The binder, a nanobody, covered a largely helical surface of Immunity protein 51, where alanines, valines and leucines lay among charged side chains. All structures and outcomes described here were computed with a model and remain unverified by measurement.

Target sequence: MTEAIDHADLAPLSLFDTSPGNYSLILSDNHFAEAADLFEAAGQEVSGYCWDAVAHTAVRVHAPELADRIGGFDPEAGMMCVYGNDEAALRELGLILSGAFHDRAKLAALIEVTDPGDWD

Starting nanobody: QVQLQESGGGLVQAGGSLRLSCAASGNTFGIILSGWYRQAPGKEREFVAGILSSGGTFYADSVKGRFTISRDNAKNTVYLQMNSLKPEDTAVYYCAVYDLRLLYTPDDSGYWGQGTQVTVSS

Modelled complex:
């Protein structure tokens, strides 16, 4: 049974307990419109792959120690997804991404410093 | 350390135009985002416009089509061209920049100017 570990601080990202000891952090496409203009300013059509690139950048810039604690990244066009067995690591990444979602300047800055090779 | 100096504010009739300038000095290496915010009396500060170091621009919905942000890299100056001004645009306008060093800290508040008053009369 998958159980959502939703917290107001993570909105609009959701953190799920997908099986005992395994977690997934996601952002679904119903939330993509609000930042579409920022991705367009960087030449990107917003997608789960775009948010995946931002997630990689957030780890590199804000919390590089999380890199070894994240199991992996599994984006789709309609969903950003980061998974692993360390709930606290995924929660920390989720708080960073939620903060960027609600702060246009912070999100724009993360997009600007994203490695060009990370865009799908 | 970055110092920002805004200029170009003033009193203008509705429908008129103003151009704001924000000159950056000091250690401007690493600036990745420059922008304008505004605060009307009794309201929270709101985002107006931003320009990425790569040249991409973005705007608040309330000013799209009327305001244009631009940058002169040789002068380390960011401009906000404000056309078709309305009384609801009346506010103190603040310039802000964010640099790469601030993204690597827990408190990346950015650098802010002291503000310039824009007053639009009907």
């Amino acid at each position: 049974m998958t159980e959502a570990i939703d917290h107001a601080d993570l909105a609009p990202l959701s953190l799920f307990d997908t099986s005992p000891g395994n977690y997934s952090l996601i952002l679904s496409d119903n939330h993509f419109a609000e930042a579409a203009d920022l991705f367009e300013a960087a030449g990107q059509e917003v997608s789960g792959y775009c948010w995946d690139a931002v997630a990689h950048t957030a780890v590199r810039v804000h919390a590089p120690e999380l890199a070894d604690r994240i199991g992996g990244f599994d984006p789709e066009a309609g969903m950003m997804c980061v998974y692993g067995n360390d709930e606290a690591a995924l929660r920390e990444l989720g708080l960073i991404l939620s903060g960027a979602f609600h702060d246009r300047a912070k999100l724009a800055a993360l997009i600007e410093v994203t490695d060009p090779g990370d865009w799908d | 350390q970055v110092q920002l100096q805004e200029s170009g504010g003033g009193l203008v009739q509705a429908g008129g135009s103003l151009r704001l300038s924000c000159a950056a000095s000091g250690n401007t290496f690493g600036i990745i985002l420059s922008g304008w915010y505004r605060q009307a009396p009794g309201k929270e500060r709101e985002f107006v416009a931003g320009i990425l170091s790569s040249g991409g621009t973005f705007y608040a919905d309330s000013v799209k089509g009327r305001f244009t942000i631009s940058r002169d890299n040789a002068k380390n100056t960011v401009y906000l061209q404000m056309n078709s001004l309305k009384p609801e645009d009346t506010a103190v306008y603040y310039c802000a920049v964010y640099d790469l060093r601030l993204l690597y800290t827990p408190d990346d508040s950015g650098y802010w100017g002291q503000g310039t008053q824009v007053t639009v009369s009907s």

Numbering ran sequentially along each chain, without an antibody scheme. Initially, the binder's CDR1 loop rested on target Ala105, Ala109 and Val113, CDR2 on Leu38, Ala108 and Glu112, and CDR3 on Val61, Ala105 and Val113.

In the first step, there was reason to expect stronger binding from the binder mutations Leu33→Val, Ser54→Arg and Phe58→Tyr, which were all kept. In CDR1, Val33 lay against target Ala108 and Ala109, whereas leucine had met Ala105. In CDR2, Arg54 preserved serine's backbone hydrogen bond to target Glu112 and added packing and a salt bridge, while Tyr58 stayed on target Leu38 and exchanged Ala108 for Ala41. Pairing opposite charges plausibly helped, although no mutation was tested alone.

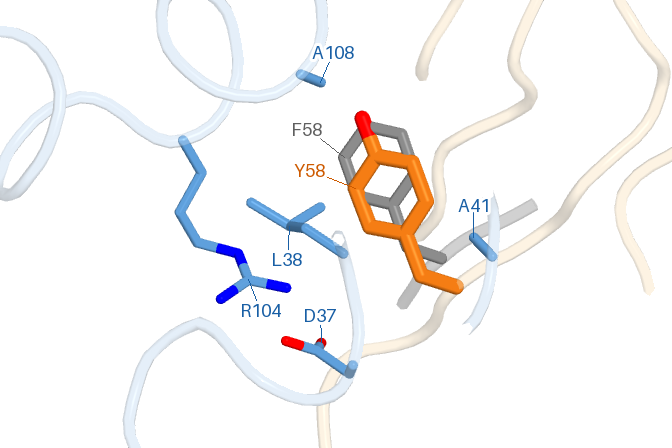
Phe58→Tyr beside target Leu38, Ala41 and Ala108, with the old side chain gray, the new one orange and target residues blue. Here and below, any dashes link polar atoms that lie close in one sampled model; only those that persist from model to model count as bonds in the text.

Scoring placed Leu52→Ile, Arg54→Ser and Pro106→Ser below the best design so far. In CDR2, Ile52 retained target Ala42 and Glu112 but lost Ala41 and Ala108, and Ser54 gave up the salt bridge. In CDR3, Ser106 lost proline's faint contact with target His62. Either CDR2 loss could have explained the decline.

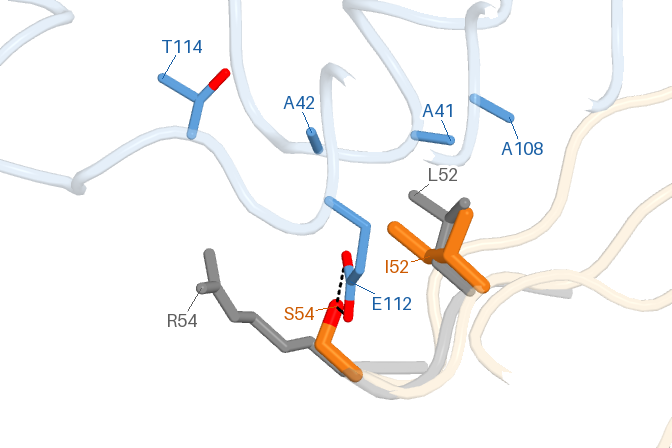
Leu52→Ile and Arg54→Ser near target Ala41, Ala42, Ala108 and Glu112.

The Phe29→Ser and Ile32→Val variant was assessed next, and its predicted binding was judged better, so both CDR1 mutations were carried forward. Neither residue at binder position 29 touched the target consistently. Isoleucine at 32 had met only target Ala109, whereas valine also reached Glu112 and Val113. The shorter side chain may have let the loop settle closer to the helix.

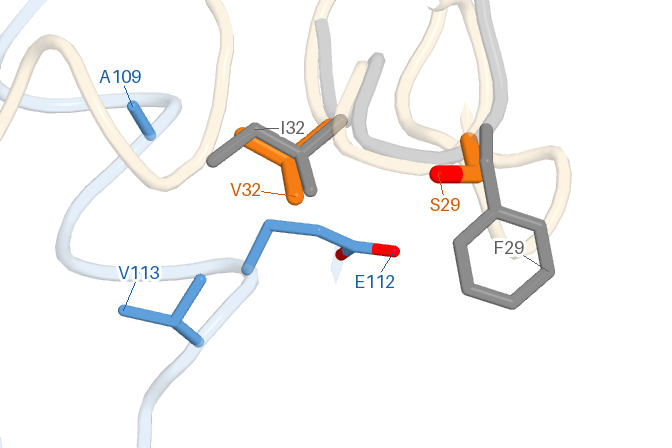
Ile32→Val and Phe29→Ser, with target Ala109, Glu112 and Val113.

Tyr58→Asp with Tyr98→Trp seemed to diminish predicted affinity greatly. Binder Tyr58 had covered target Leu38, Ala41 and Ala108, and Tyr98 in CDR3 had rested on target Ala105. The variant could not be placed reliably, so a charge on nonpolar surface and crowding by tryptophan were only possible explanations.

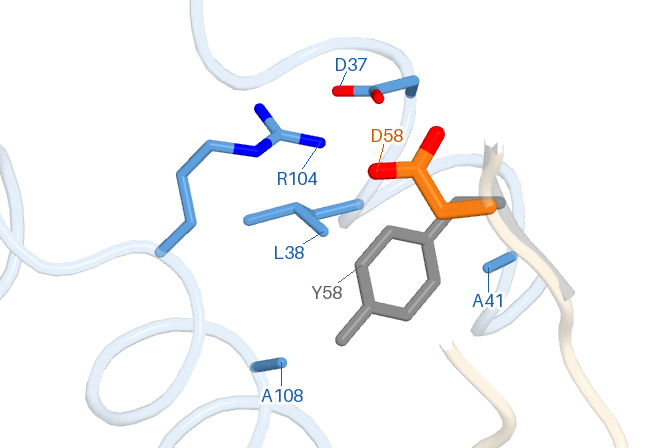
Tyr58→Asp laid onto the earlier design's pose, near target Asp37, Leu38 and Ala41.

Ser53→Thr, Tyr98→Thr and Leu103→Trp sharply weakened modelled binding. In CDR2, Thr53 lost serine's hydrogen bonds to target Glu112. In CDR3, Thr98 kept target Ala105 and added Ala109. Binder Trp103 reached target Ala100, Lys106 and Leu110, but surrendered leucine's packing against Val61 and Val113 and its backbone hydrogen bond to His62. The new contacts apparently could not repay those losses.

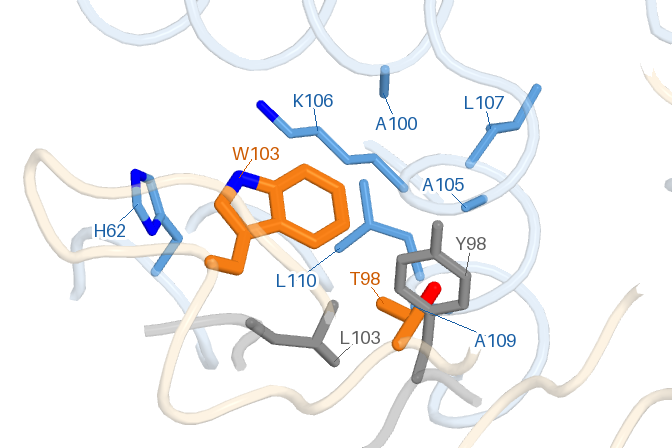
Leu103→Trp and Tyr98→Thr near target His62, Ala105, Lys106 and Ala109.

With Leu52→Trp, Tyr98→Trp and Leu103→Ile, the nanobody was expected to bind far less avidly. No dependable complex emerged. Binder Leu52 had fitted among target Ala41, Ala42, Ala108 and Glu112, where tryptophan may have been too large, although the CDR3 mutations could also have disturbed packing around target Ala105 and Val61.

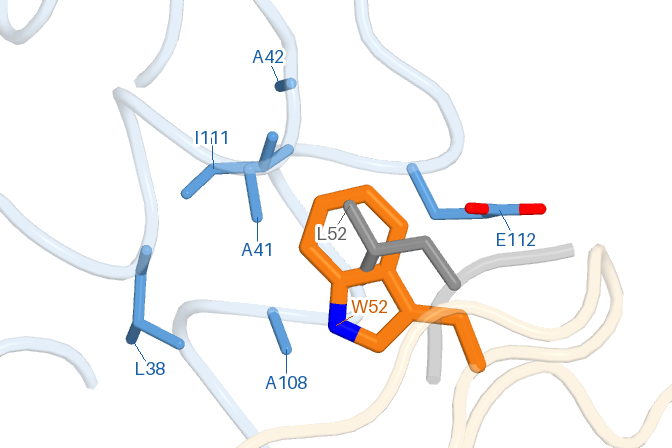
Leu52→Trp among target Ala41, Ala42, Ala108 and Glu112.

At the next step, there was reason to expect much weaker binding from Val33→Leu, Arg54→Ser and Pro106→Glu. Binder Leu33 kept valine's partners, but target Glu112 lost its salt bridge and its hydrogen bond from the backbone of binder Ser53. Binder Glu106 found no steady partner where proline had grazed target Lys106, and binder Asp108 approached target Asp103. A looser polar network and charge repulsion may both have contributed.

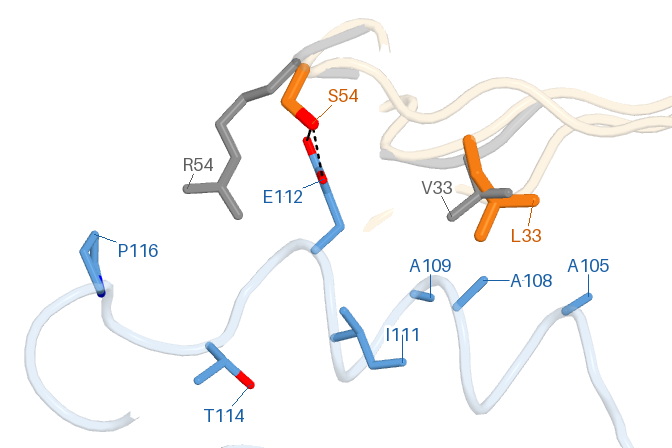
Val33→Leu and Arg54→Ser near target Ala108, Ala109 and Glu112.

The calculation ranked Arg54→Ser, Tyr58→Phe and Pro106→Ser below the best design so far. The salt bridge to target Glu112 disappeared again. Binder Phe58, lacking the hydroxyl, kept target Leu38 and Ala108 but missed Ala41, and binder Ser106 made no lasting contact. Repeated setbacks without the arginine suggested that its charge mattered.

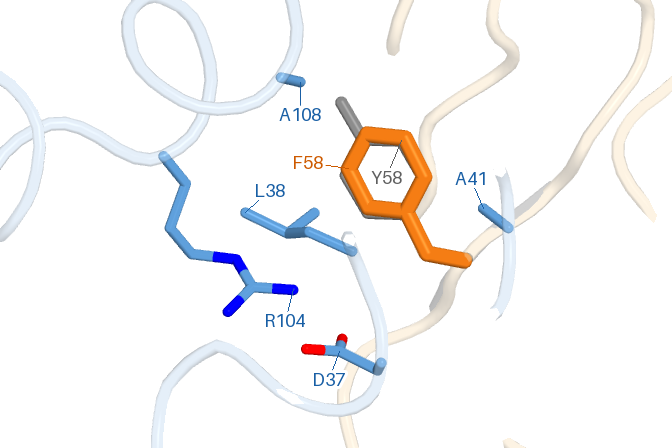
Tyr58→Phe beside target Leu38, Ala41 and Ala108.

The Leu52→Asn and Gly56→Asp variant was compared with the best design so far, and its predicted binding was judged far worse. Its position on the target was uncertain. Asparagine put a polar amide where leucine had covered target alanines, and aspartate added bulk and charge where CDR2's glycine had skimmed target Ala41. Either might have been costly to bury.

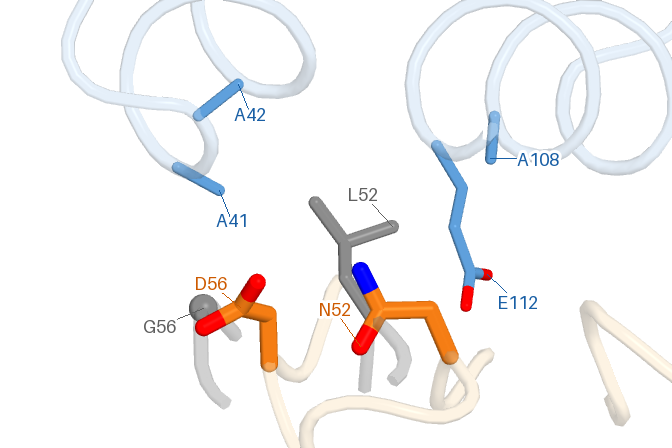
Leu52→Asn and Gly56→Asp near target Ala41, Ala42 and Ala108.

Val33→Thr with Leu52→Ile appeared to reduce computed affinity severely, and the model found no convincing bound arrangement. Threonine resembles valine in shape but would have brought a hydroxyl toward target Ala108 and Ala109. Isoleucine branches nearer the backbone than leucine and had already shown reduced packing at binder position 52. Similar size thus seemed no guarantee of fit.

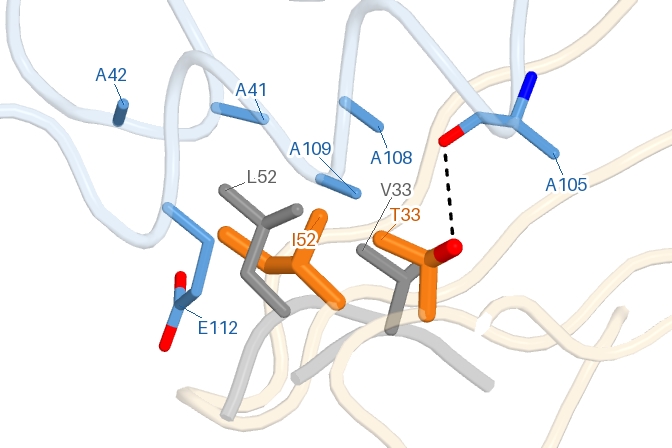
Leu52→Ile and Val33→Thr near target Ala41, Ala42, Ala108 and Ala109.

Val33→Ile and Leu100→Trp together weakened predicted binding. Binder Ile33 added target Ala105 to valine's contacts, while Trp100 in CDR3 only brushed target Val113, against which leucine had packed. Crowding at the first site or lost packing at the second could have been responsible, and this step did not separate them.

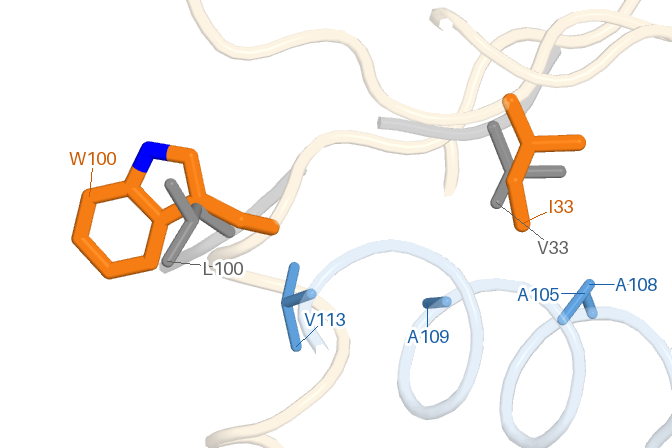
Val33→Ile and Leu100→Trp with target Ala105, Ala108, Ala109 and Val113.

With Tyr58→Leu and Pro106→Ile, the binder was predicted to hold the target much less tightly. Its Leu58 retained only target Leu38, and its Leu52 came away from target Ala41 and Ala42. Binder Ile106 gained packing against target Ile96 and a backbone hydrogen bond to Lys106, but these gains in CDR3 apparently did not offset the losses in CDR2.

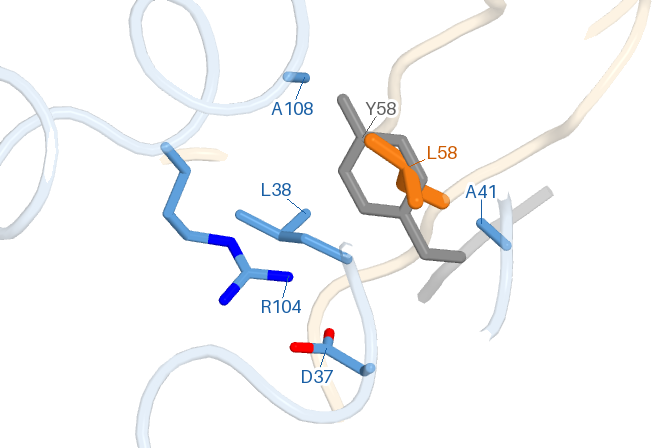
Tyr58→Leu beside target Leu38, Ala41 and Ala108.

There were grounds to expect far weaker binding from Val32→Glu and Pro106→Asp. Neither new carboxylate engaged the target steadily. Binder Val33 left its alanine partners, and Arg54 lost its backbone hydrogen bond to target Glu112, although binder Lys64 gained a salt bridge with target Asp37. Because Val32 had touched that same target glutamate, an acid in its place may have been repelled.

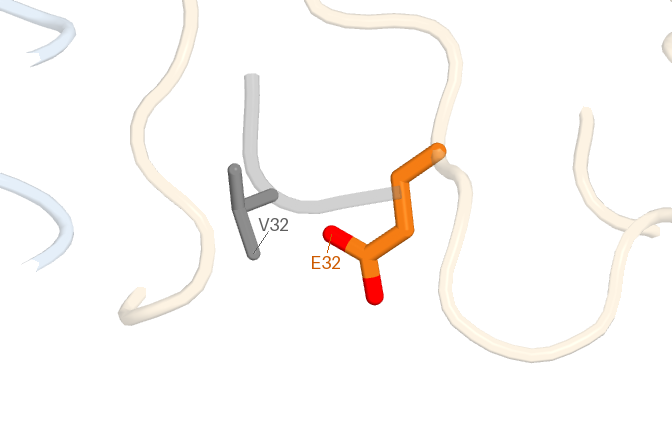
Val32→Glu, with the old binder laid onto the new pose and no target residue near enough to draw.

Scoring put Leu100→Trp with Pro106→Ser above the best design so far, and both were kept. The contacts did not explain the gain: binder Trp100 had little of leucine's contact with target Val113, Ser106 lost proline's light touch on target Lys106, and binder Asp108 neared the like-charged target Asp103. The result did suggest that Val33→Ile had been the liability in the earlier pairing with Leu100→Trp.

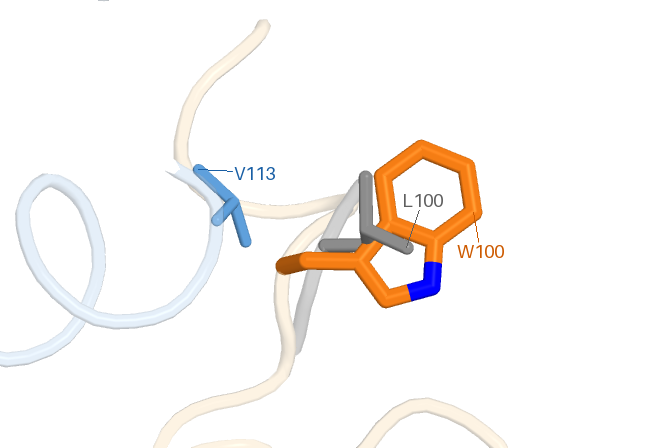
Leu100→Trp beside target Val113.

The Gly56→Glu and Tyr104→Glu variant was scored against this new design, and its modelled binding was judged far worse. No trustworthy placement was obtained. Binder Tyr104 in CDR3 had leaned on target Val61, and binder Gly56 had lain close to target Ala41. Neither nonpolar neighbor seemed likely to compensate a glutamate for losing water.

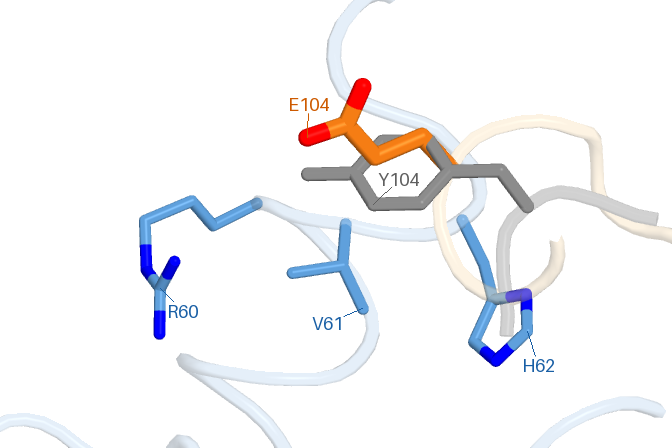
Tyr104→Glu near target Arg60, Val61 and His62.

The best design overall carried Phe29→Ser, Ile32→Val, Leu33→Val, Ser54→Arg, Phe58→Tyr, Leu100→Trp and Pro106→Ser. Its interface was modelled with confidence, and its predicted binding was far better than at the start.

Final sequence: QVQLQESGGGLVQAGGSLRLSCAASGNTSGIVVSGWYRQAPGKEREFVAGILSRGGTYYADSVKGRFTISRDNAKNTVYLQMNSLKPEDTAVYYCAVYDWRLLYTSDDSGYWGQGTQVTVSS

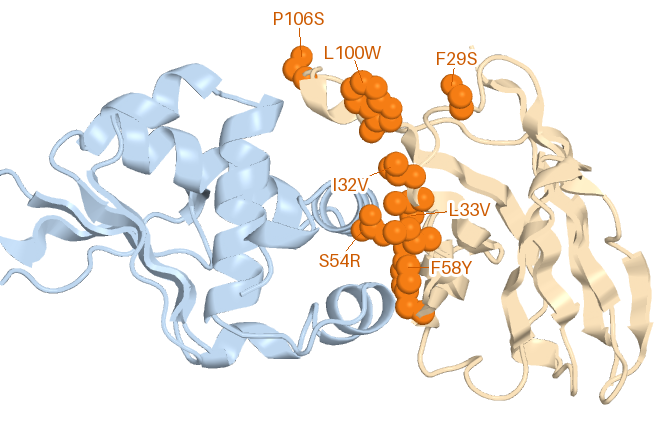
The final complex, with the target pale blue, the binder pale orange and side chains that differ from the start as orange spheres.

Although mutations always came in groups, the predictions favored a recognizable binder. Compact valines at 32 and 33 covered the helix around target Ala109, while Leu52 and Tyr58 covered the patch around target Ala41. Binder Ser53 and Arg54 held target Glu112 through hydrogen bonds and a salt bridge. In CDR3, Tyr98 lay over target Ala105, and Leu103 and Tyr104 supplied nonpolar surface for target Val61. Binder Trp100 and Ser106 were favored together, for unclear reasons.

The predictions disfavored variants with acids at binder positions 32, 56, 58 or 104, polar or larger residues at 33, or replacements for Leu52, Ser53, Arg54, Tyr58, Tyr98 or Leu103. Above all, they favored closely fitted nonpolar side chains over the target's alanines, with hydrogen bond donors and a positive charge beside its Glu112.